# Designing an antibody against SepF, one change at a time

The target is SepF, a bacterial cell division protein that helps tether the division machinery to the membrane. The chain modelled here may be one domain of it.

Target, SepF: MFNKIFSKKKEEEPKIEEFTEVPQEEEGKKVNIMIEKLEGLVDTDPIIKKVKEGNIVLAHIKNLRENNMEELKQSIGKIRTYTANMKGDVVGVGDEWLVVAPPSVEIKRN

The binder is an antibody Fv, a VH paired with a VL. Residues are numbered sequentially along each chain, not by an antibody scheme.

Starting design: VH: EVQLVESGGGLIQPGGSLRLSCVVSGFNIKFYEMSWIRQAPGKGLEWVSVIIPFGIDVYADSVKGRFTISRDSSQNTLYLQMNSLRAEDTAVYYCAREQGGLDAWGQGTLVTVSS VL: DIQMTQSPSPLSASVGDRVTITCQASQDIGNLLNWYQQKPGKAPKLLIHDADELHAGVPSRFSGSGSGTDFTFTISSLQPEDIATYYCQQSVLFYTTFGGGTKVEIK

Structure prediction before any mutation:
Amino acid sequence: MFNKIFSKKKEEEPKIEEFTEVPQEEEGKKVNIMIEKLEGLVDTDPIIKKVKEGNIVLAHIKNLRENNMEELKQSIGKIRTYTANMKGDVVGVGDEWLVVAPPSVEIKRN
Amino acid sequence: EVQLVESGGGLIQPGGSLRLSCVVSGFNIKFYEMSWIRQAPGKGLEWVSVIIPFGIDVYADSVKGRFTISRDSSQNTLYLQMNSLRAEDTAVYYCAREQGGLDAWGQGTLVTVSS
Amino acid sequence: DIQMTQSPSPLSASVGDRVTITCQASQDIGNLLNWYQQKPGKAPKLLIHDADELHAGVPSRFSGSGSGTDFTFTISSLQPEDIATYYCQQSVLFYTTFGGGTKVEIK
């Protein structure tokens, strides 16, 4: 059983979880990472909507790449356009994943 | 620190072929959209081609079927294979990186297509 | 095909003048419009992306505005080093198009 360590204030005391009452608003600090499949143009609107709502989306593109490269081009183009309009970011990772981030998230490329 | 260097330009006869290279440093080419843009002498900028994630390539109508964009991520190098060259392909060719617009460009390499 | 019409070209102005260049798209491109500066013999430089976002290191006298089909680029106080040709560029769906350019000269 481990000690809970709540630091509260900055340097003087770290914030520690308070269990005498539920801290209200930590829910607004969580960013969801949503794992989705991009299998056609019909999947692009749901992905864009989730990114507009502040979520990071990891879209698996393998099936679409293997089955219809032209539809993959159109789908990625649409996602990129709408993501750029909202000041978000998009990057391909590995051979199979498209990462789509809202403006509140920075993708670091090293 | 970000640097792009084009090479492979020169004088070629119509119908000939030429391959341009763009060696990049300061970033990993595999994480970016990379483009070729050209500029005929005294003229404006014309986009030629882009390579995007998963090996997807896109071309301007004026070069479709004649030009091929590619990259070698292990060498951090972008290529443009130009076949069936025409006089109207004469231009300075730039490679450029996309990150919130074309934020980094090479100095260009001149391709002259003339009899 | 999305066509970009850029005006005026050319443009002459005095040091300190406010310079305005417009770019018009043949269809709605949202905010997907970029502005570039090119000096003779050199590669273009990105000034503004996504209609109104100033690229890092670009002087604040440069600005952009607009959305849809009509876009404006402004130099609030023209400096001698701003002599260049300026290009707009749309980037919808990877099929990018540049405007014809506006050559800015000091009179």
């Amino acid at each position: 059983m481990f000690n809970k360590i709540f630091s509260k204030k900055k340097e003087e005391e770290p914030k520690i979880e308070e269990f005498t009452e539920v801290p209200q608003e930590e829910e607004g600090k969580k960013v969801n990472i949503m794992i989705e499949k991009l299998e056609g143009l019909v999947d692009t609107d749901p992905i864009i909507k989730k990114v507009k709502e502040g979520n990071i989306v990891l879209a698996h593109i393998k099936n679409l790449r293997e089955n219809n490269m032209e539809e993959l081009k159109q789908s990625i183009g649409k996602i990129r356009t709408y993501t750029a309009n909202m000041k978000g970011d998009v990057v391909g990772v590995g051979d199979e994943w498209l990462v789509v981030a809202p403006p509140s998230v920075e993708i670091k490329r090293n | 620190e970000v640097q792009l260097v084009e090479s492979g330009g020169g004088l070629i006869q119509p119908g000939g072929s030429l391959r341009l290279s763009c060696v990049v440093s300061g970033f990993n080419i595999k994480f970016y959209e990379m483009s070729w843009i050209r500029q005929a002498p005294g003229k404006g900028l014309e986009w030629v081609s882009v390579i995007i994630p998963f090996g997807i390539d896109v071309y301007a109508d004026s070069v479709k079927g004649r030009f091929t964009i590619s990259r070698d991520s292990s060498q951090n190098t972008l290529y443009l294979q130009m076949n069936s060259l025409r006089a109207e392909d004469t231009a300075v060719y730039y490679c450029a990186r996309e990150q919130g617009g074309l934020d980094a460009w090479g100095q260009g390499t001149l391709v002259t297509v003339s009899s | 095909d999305i066509q970009m019409t850029q005006s005026p070209s050319p443009l002459s102005a005095s040091v300190g003048d406010r310079v305005t260049i417009t770019c018009q798209a043949s269809q709605d491109i949202g905010n997907l419009l970029n502005w570039y500066q090119q000096k003779p013999g050199k590669a273009p430089k990105l000034l503004i992306h996504d209609a109104d976002e100033l690229h890092a290191g670009v002087p604040s006298r440069f600005s952009g505005s607009g959305s849809g089909t009509d876009f404006t680029f402004t130099i609030s106080s023209l400096q001698p080093e701003d002599i260049a040709t300026y290009y707009c560029q749309q980037s919808v769906l990877f099929y990018t198009t540049f405007g014809g350019g506006t050559k800015v000269e000091i009179k």

No laboratory measurement stands behind what follows: the structures are computed, and each change was judged by how favorable the model found the resulting interface.

## The site and the starting interface

The antibody sits on a surface built from a helix and neighboring strands of SepF. The helix offers greasy residues (Met69, Leu72, Ile76) interspersed with positive ones (Arg65, Lys73, Arg80). The strands add Val90 to Val93 and Glu96 to Leu98, while Lys87 and Arg109 lie in loops.

In the starting model, VH Phe54 in CDR-H2 is the centerpiece, touching Ile61, Ile76, Gly92, Asp95, Glu96, Trp97 and Leu98. Beside it, VH Ile56 covers Met69, Leu72 and Lys73, and VH Asp57 forms a salt bridge with Lys73. VH Glu33 pairs with Arg80. On the light chain, VL Leu93 and Phe94 meet the helix near Gly77, and VL Asn31, Leu32, Asp52 and Glu53 reach Ala84, Asn85 and Lys87.

Each step below altered the reference, meaning the best design up to that point.

## VH Phe31Gly with VL Phe94Leu

Phe31Gly in CDR-H1 and Phe94Leu in CDR-L3 were made together, and the pair was predicted to diminish binding severely. The reference was kept. VH Phe31 had rested on the target's Arg109 and held it with a backbone hydrogen bond, while VL Phe94 had covered Ile76, Gly77 and Arg80. Afterward the model could not place either residue reliably on SepF. Both changes remove aromatic surface, which may be the cause, but the pair cannot say which mattered more.

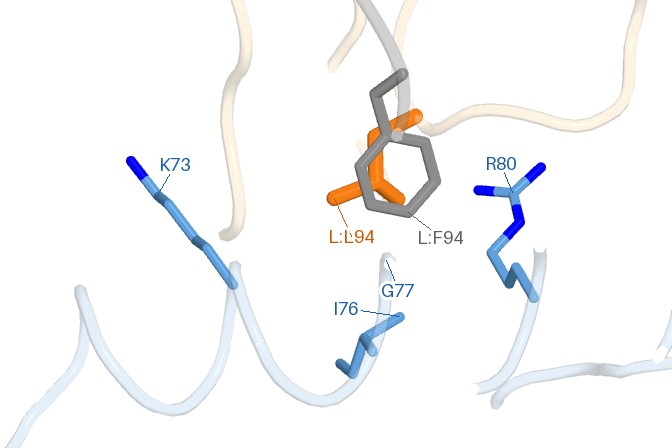
VL Phe94Leu near Lys73, Ile76, Gly77 and Arg80 of SepF, with the old side chain in gray, the new one in orange and the target's residues in blue. Only one of the repeated predictions is pictured each time, with dashes for its possible hydrogen bonds; the discussion ignores those that don't recur across predictions.

## VH Ile56Asp with VL Leu32Gly

Ile56Asp in CDR-H2 and Leu32Gly in CDR-L1 were expected to hurt binding badly, so neither was carried forward. VH Ile56 had covered Met69, Leu72 and Lys73, and VL Leu32 had touched Ala84 and Asn85. Neither replacement kept a dependable position against the target. A charged aspartate probably suits the greasy Met69 and Leu72 poorly, though the loss of the leucine side chain may have contributed as well.

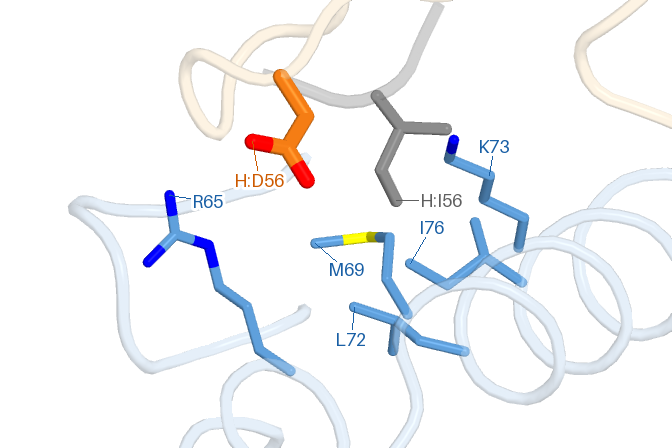
VH Ile56Asp beside Arg65, Met69, Leu72, Lys73 and Ile76 of SepF.

## VH Ile56Val

Here Ile56Val stood alone, and the modelled interface deteriorated, though less drastically than in the two steps before. The reference stayed as it was. Valine still touched Lys73 but no longer reached Met69 or Leu72. It is just as greasy as isoleucine but one carbon smaller, so the likely problem is lost reach.

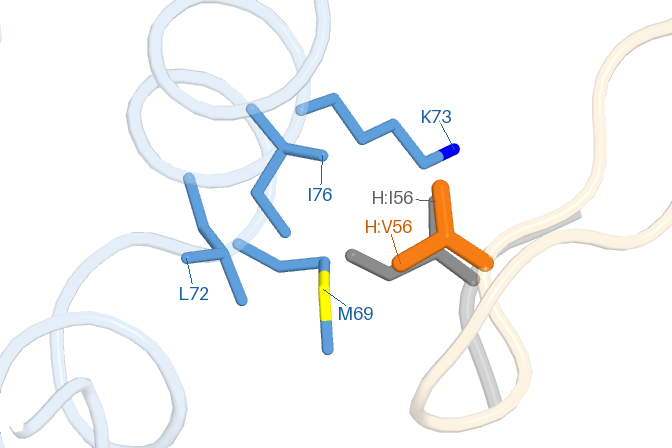
VH Ile56Val beside Met69, Leu72, Lys73 and Ile76 of SepF.

## VH Phe31Tyr with VH Ile56Trp

Phe31Tyr and Ile56Trp, in CDR-H1 and CDR-H2, were together predicted to diminish binding by a wide margin, and the reference did not change. The model lost its firm placement of both residues, and with it Phe31's hold on Arg109 and Ile56's cover over Met69, Leu72 and Lys73. Tryptophan is much bulkier than isoleucine and may not fit there, but the tyrosine cannot be ruled out as a contributor.

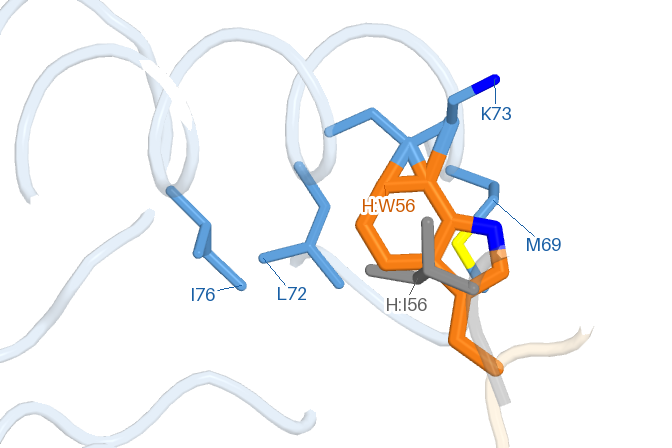
VH Ile56Trp beside Met69, Leu72, Lys73 and Ile76 of SepF.

## VL Glu53Gln

Glu53Gln in CDR-L2 was expected to make next to no difference, and the reference kept its glutamate. That glutamate had touched Lys87 of the target and formed a salt bridge with it. Glutamine, similar in size but uncharged, kept the touch and lost the salt bridge. This charge pair at the edge of the site seems to contribute little in the model.

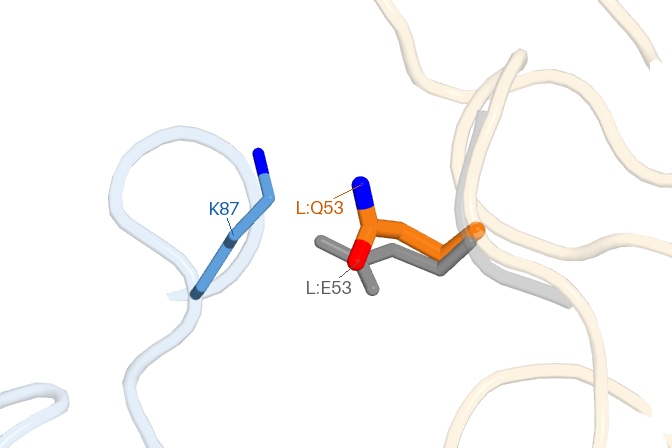
VL Glu53Gln beside Lys87 of SepF.

## VL Ser91Asp

Ser91Asp in CDR-L3 left the modelled interface about level, and serine was retained. The serine had only grazed Arg80, whereas the aspartate formed a salt bridge with it. Opposite charges attract, yet no benefit was predicted, perhaps because Arg80 already had a partner in VH Glu33.

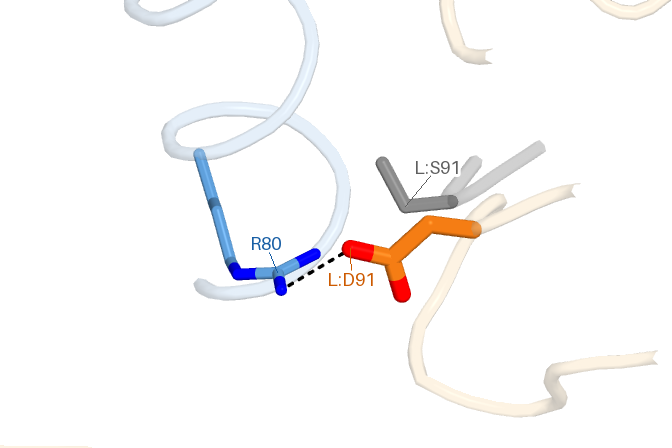
VL Ser91Asp beside Arg80 of SepF.

## VH Glu33Pro with VL Phe94Tyr

Glu33Pro in CDR-H1 and Phe94Tyr in CDR-L3 came as a pair, with no real shift in predicted binding. Neither was adopted. Proline lost Glu33's contact and salt bridge with Arg80, but VH Glu98 in CDR-H3 formed a salt bridge with the same arginine. Tyr94 kept all of Phe94's contacts, with Ile76, Gly77 and Arg80, as might be expected of another aromatic ring. The substitute acid may have offset the loss of Glu33.

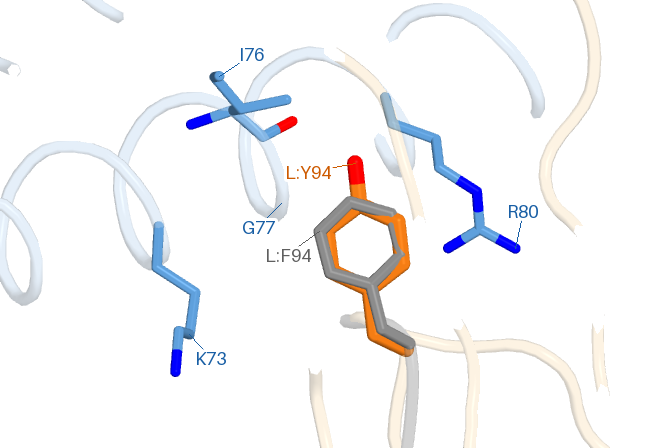
VL Phe94Tyr beside Lys73, Ile76, Gly77 and Arg80 of SepF.

## VL Leu93Val

Leu93Val in CDR-L3 was predicted to be neutral, and the reference went on with leucine. Leu93 had rested on Gly77 and made a backbone hydrogen bond to Thr81. The smaller valine only skimmed Arg80 and Thr81, while the neighboring VL Phe94 picked up a contact with Lys73. That gain may have compensated.

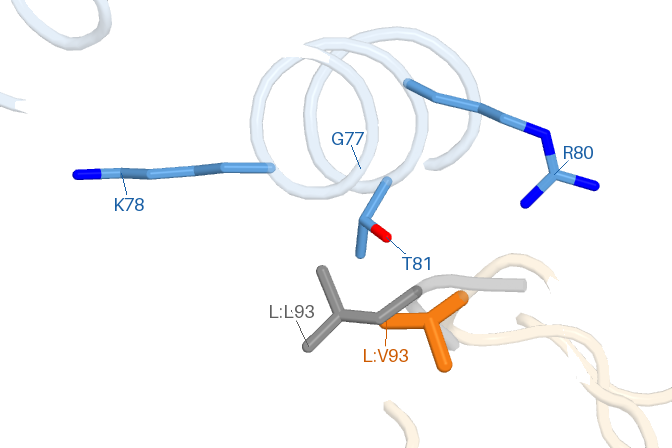
VL Leu93Val beside Gly77, Lys78, Arg80 and Thr81 of SepF.

## VL Ile29Pro

Ile29Pro in CDR-L1 was expected to help, and it became part of the reference. The contacts do not explain why. Ile29 had merely brushed Asn85, and Pro29 had no lasting contact with the target at all. VH Glu98 did gain a salt bridge with Arg80, but the same bridge had appeared alongside Glu33Pro and Phe94Tyr without any overall benefit.

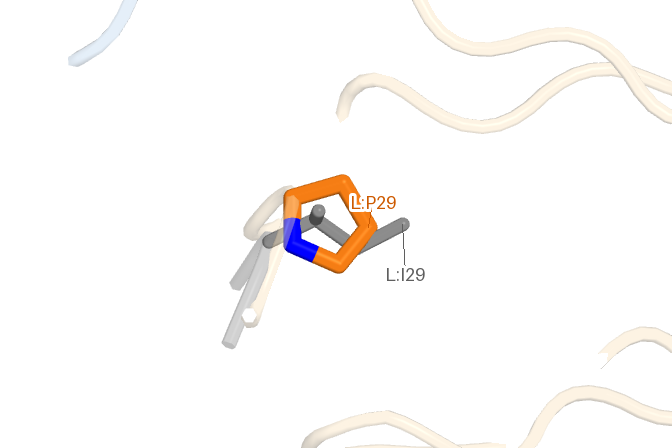
VL Ile29Pro, with no target residue close enough to be drawn.

## VH Phe31Leu

With VL Pro29 now in place, Phe31Leu in CDR-H1 had no appreciable predicted effect, and phenylalanine stayed. Leu31 kept both the contact with Arg109 and the backbone hydrogen bond to it. The salt bridge between VH Glu98 and Arg80 disappeared, apparently at little cost. A sizable greasy side chain seems sufficient here, aromatic or not.

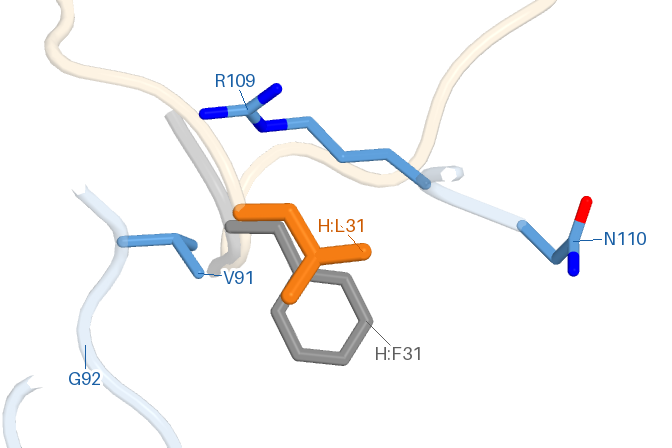
VH Phe31Leu beside Val91, Gly92, Arg109 and Asn110 of SepF.

## VL Leu93Ile

Leu93Ile in CDR-L3 was predicted to diminish binding, so leucine was kept. The reason is unclear. Isoleucine still rested on Gly77, and the one loss reported was elsewhere, between VH Val58 and Lys73. Leucine and isoleucine match in size and greasiness, and valine had been tolerated at this position in the earlier background.

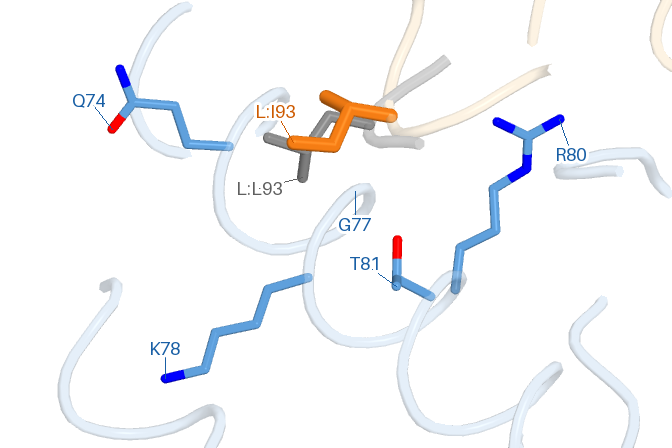
VL Leu93Ile beside Gln74, Gly77, Lys78, Arg80 and Thr81 of SepF.

## VL Asn31Lys with VL Glu53Asp

Asn31Lys in CDR-L1 and Glu53Asp in CDR-L2 together left the modelled interface essentially unchanged, and neither was carried forward. Asn31 had bonded to Asn85 through both its backbone and its side chain; Lys31 kept only the backbone hydrogen bond. Asp53, shorter but still acidic, preserved the salt bridge with Lys87. VH Val58 again lost its contact with Lys73, this time without a predicted penalty.

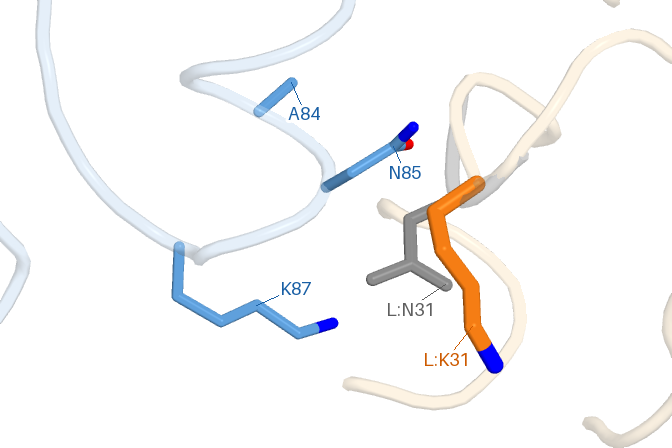
VL Asn31Lys beside Ala84, Asn85 and Lys87 of SepF.

## VH Tyr32Asn with VH Glu98Tyr

Tyr32Asn in CDR-H1 and Glu98Tyr in CDR-H3 were jointly expected to hurt binding, and the reference was left alone. Tyr32 had rested on Arg109, which asparagine scarcely met. Tyr98 lay against Arg80 but gave up Glu98's salt bridge, and VH Glu33 lost its own touch on that arginine. A smaller side chain at one position and a lost negative charge at the other are both plausible causes, and the step does not separate them.

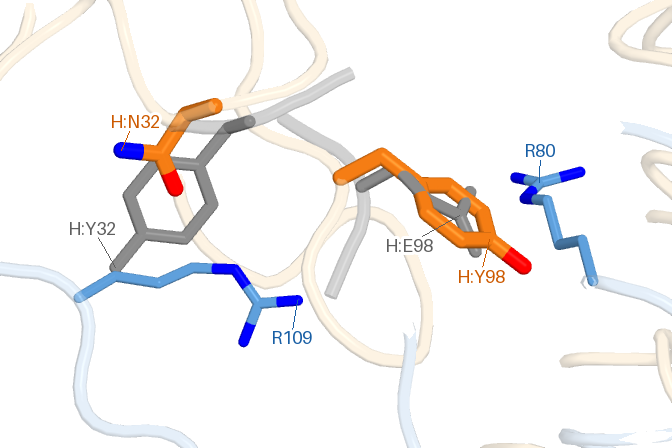
VH Tyr32Asn and VH Glu98Tyr beside Arg80 and Arg109 of SepF.

## VH Pro53Met with VH Val58Asp

Pro53Met and Val58Asp, both in CDR-H2, were together predicted to boost binding greatly, and both entered the reference. Pro53 had touched only Gly92, while Met53 met Ile76, Val90, Val91, Gly92 and Leu98. Asp58 kept Val58's contact with Lys73 and added a salt bridge. A longer greasy side chain against a greasy patch and an acid against a lysine both make chemical sense, but their shares of the gain are unknown. Some contacts were lost, including the one between VH Phe54 and Glu96.

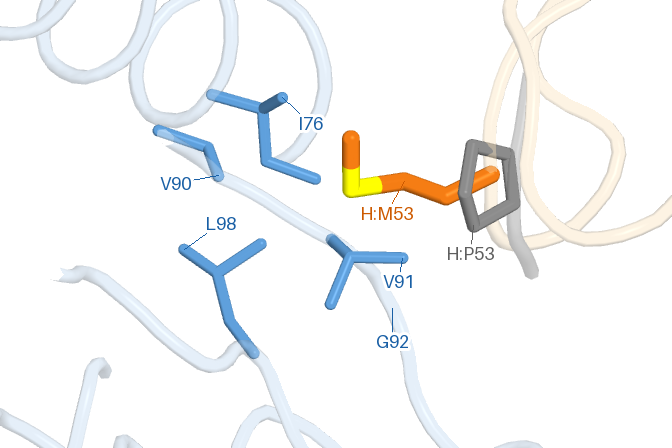
VH Pro53Met beside Ile76, Val90, Val91, Gly92 and Leu98 of SepF.

## VH Asn28Pro with VL Asn31Ile

Asn28Pro in CDR-H1 and Asn31Ile in CDR-L1 improved the modelled interface as a pair, and both were carried forward. Pro28 settled against Asn110, which Asn28 had barely met. Ile31 kept the backbone hydrogen bond to Asn85, gave up the side chain's bond, and gained contact with Asn85 and Lys87. The added contact surface on both chains may account for the gain, without showing which change did more.

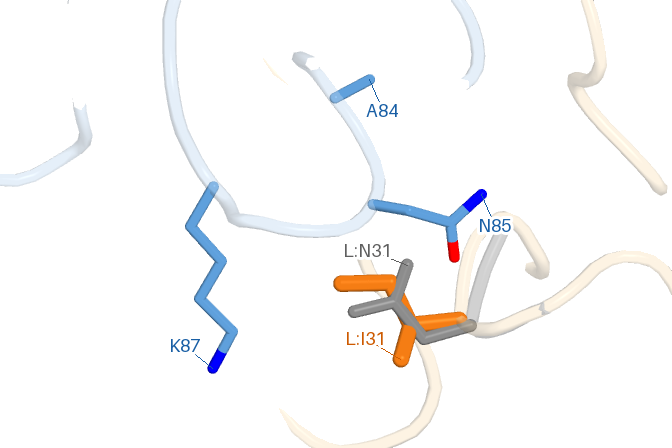
VL Asn31Ile beside Ala84, Asn85 and Lys87 of SepF.

## VL Leu32Thr with VL Leu93Arg

Leu32Thr in CDR-L1 and Leu93Arg in CDR-L3 were together expected to hurt binding, and the reference kept both leucines. Thr32 retained Ala84 but lost Thr81 and Asn85. Arg93 left Arg80 for Gly77 and Lys78 and made a backbone hydrogen bond to Thr81, while VL Ser91 lost its backbone bond to Arg80. Placing a positive charge near Lys78 and Arg80 is a likely drawback, though the smaller, more polar threonine may share the blame.

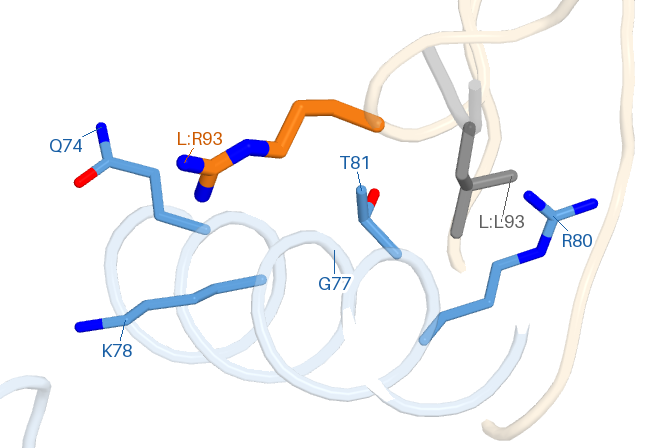
VL Leu93Arg beside Gln74, Gly77, Lys78, Arg80 and Thr81 of SepF.

## VH Asp57Glu

Asp57Glu in CDR-H2 was predicted to diminish binding, and aspartate remained. Asp57 had held Lys73 through a backbone hydrogen bond, while Glu57 hardly met that lysine. The charge is the same, so the extra length of glutamate is the probable culprit. On the light chain, Leu32 also lost Ala84 and Asn85.

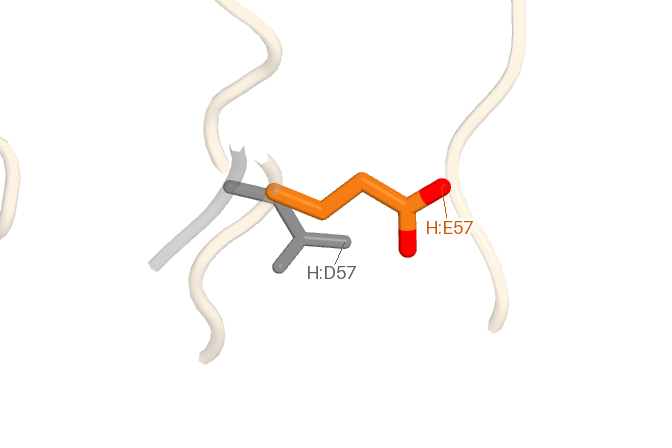
VH Asp57Glu, with no target residue close enough to be drawn.

## The design that came out ahead

The best design overall carries VH Asn28Pro, Pro53Met and Val58Asp, plus VL Ile29Pro and Asn31Ile. Its modelled interface is far better than the starting one, and the model is confident in it. Whether it binds in reality is unknown.

Final design: VH: EVQLVESGGGLIQPGGSLRLSCVVSGFPIKFYEMSWIRQAPGKGLEWVSVIIMFGIDDYADSVKGRFTISRDSSQNTLYLQMNSLRAEDTAVYYCAREQGGLDAWGQGTLVTVSS VL: DIQMTQSPSPLSASVGDRVTITCQASQDPGILLNWYQQKPGKAPKLLIHDADELHAGVPSRFSGSGSGTDFTFTISSLQPEDIATYYCQQSVLFYTTFGGGTKVEIK

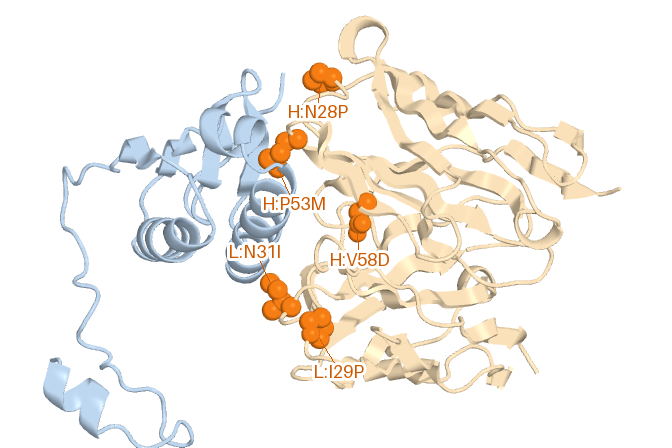
The whole final complex, with SepF in pale blue, the binder in pale orange and the side chains that differ from the start as orange spheres.

## What this target wants from a binder

The predictions favor a heavy chain whose CDR-H2 brings greasy side chains to the helix and strands. Phe54 has the broadest contacts, though it was never varied. Position 56 favors isoleucine: valine alone was worse, and aspartate and tryptophan each appeared in pairs that fared much worse. Methionine at 53 looks attractive for its reach across Ile76, Val90, Val91 and Leu98, but it was only tried together with Asp58.

Lys73 favors acidic neighbors, with limits on their shape. Aspartate at VH 57 was preferred to glutamate, and aspartate at VH 58 adds a salt bridge, its own benefit still untested. More charge is not always better: a new acid facing Arg80 from VL 91 brought no gain, and the VL Glu53 charge facing Lys87 proved dispensable.

At VH 31, phenylalanine and leucine were about equal, so a sizable greasy residue looks sensible; glycine and tyrosine appeared only in losing pairs. On the light chain, leucine is the safest choice at 32 and 93. Valine was tolerated at 93, isoleucine was not, and arginine there was part of a losing pair near positive target residues. An aromatic residue is a reasonable choice at 94, and isoleucine at 31 is promising but unproven alone. Proline at VL 29 is favored for reasons the contacts do not reveal.

The things to avoid, as far as these predictions go, are shrinking or charging the greasy core at VH 56, lengthening the acid at VH 57, and adding positive charge beside Lys78 and Arg80.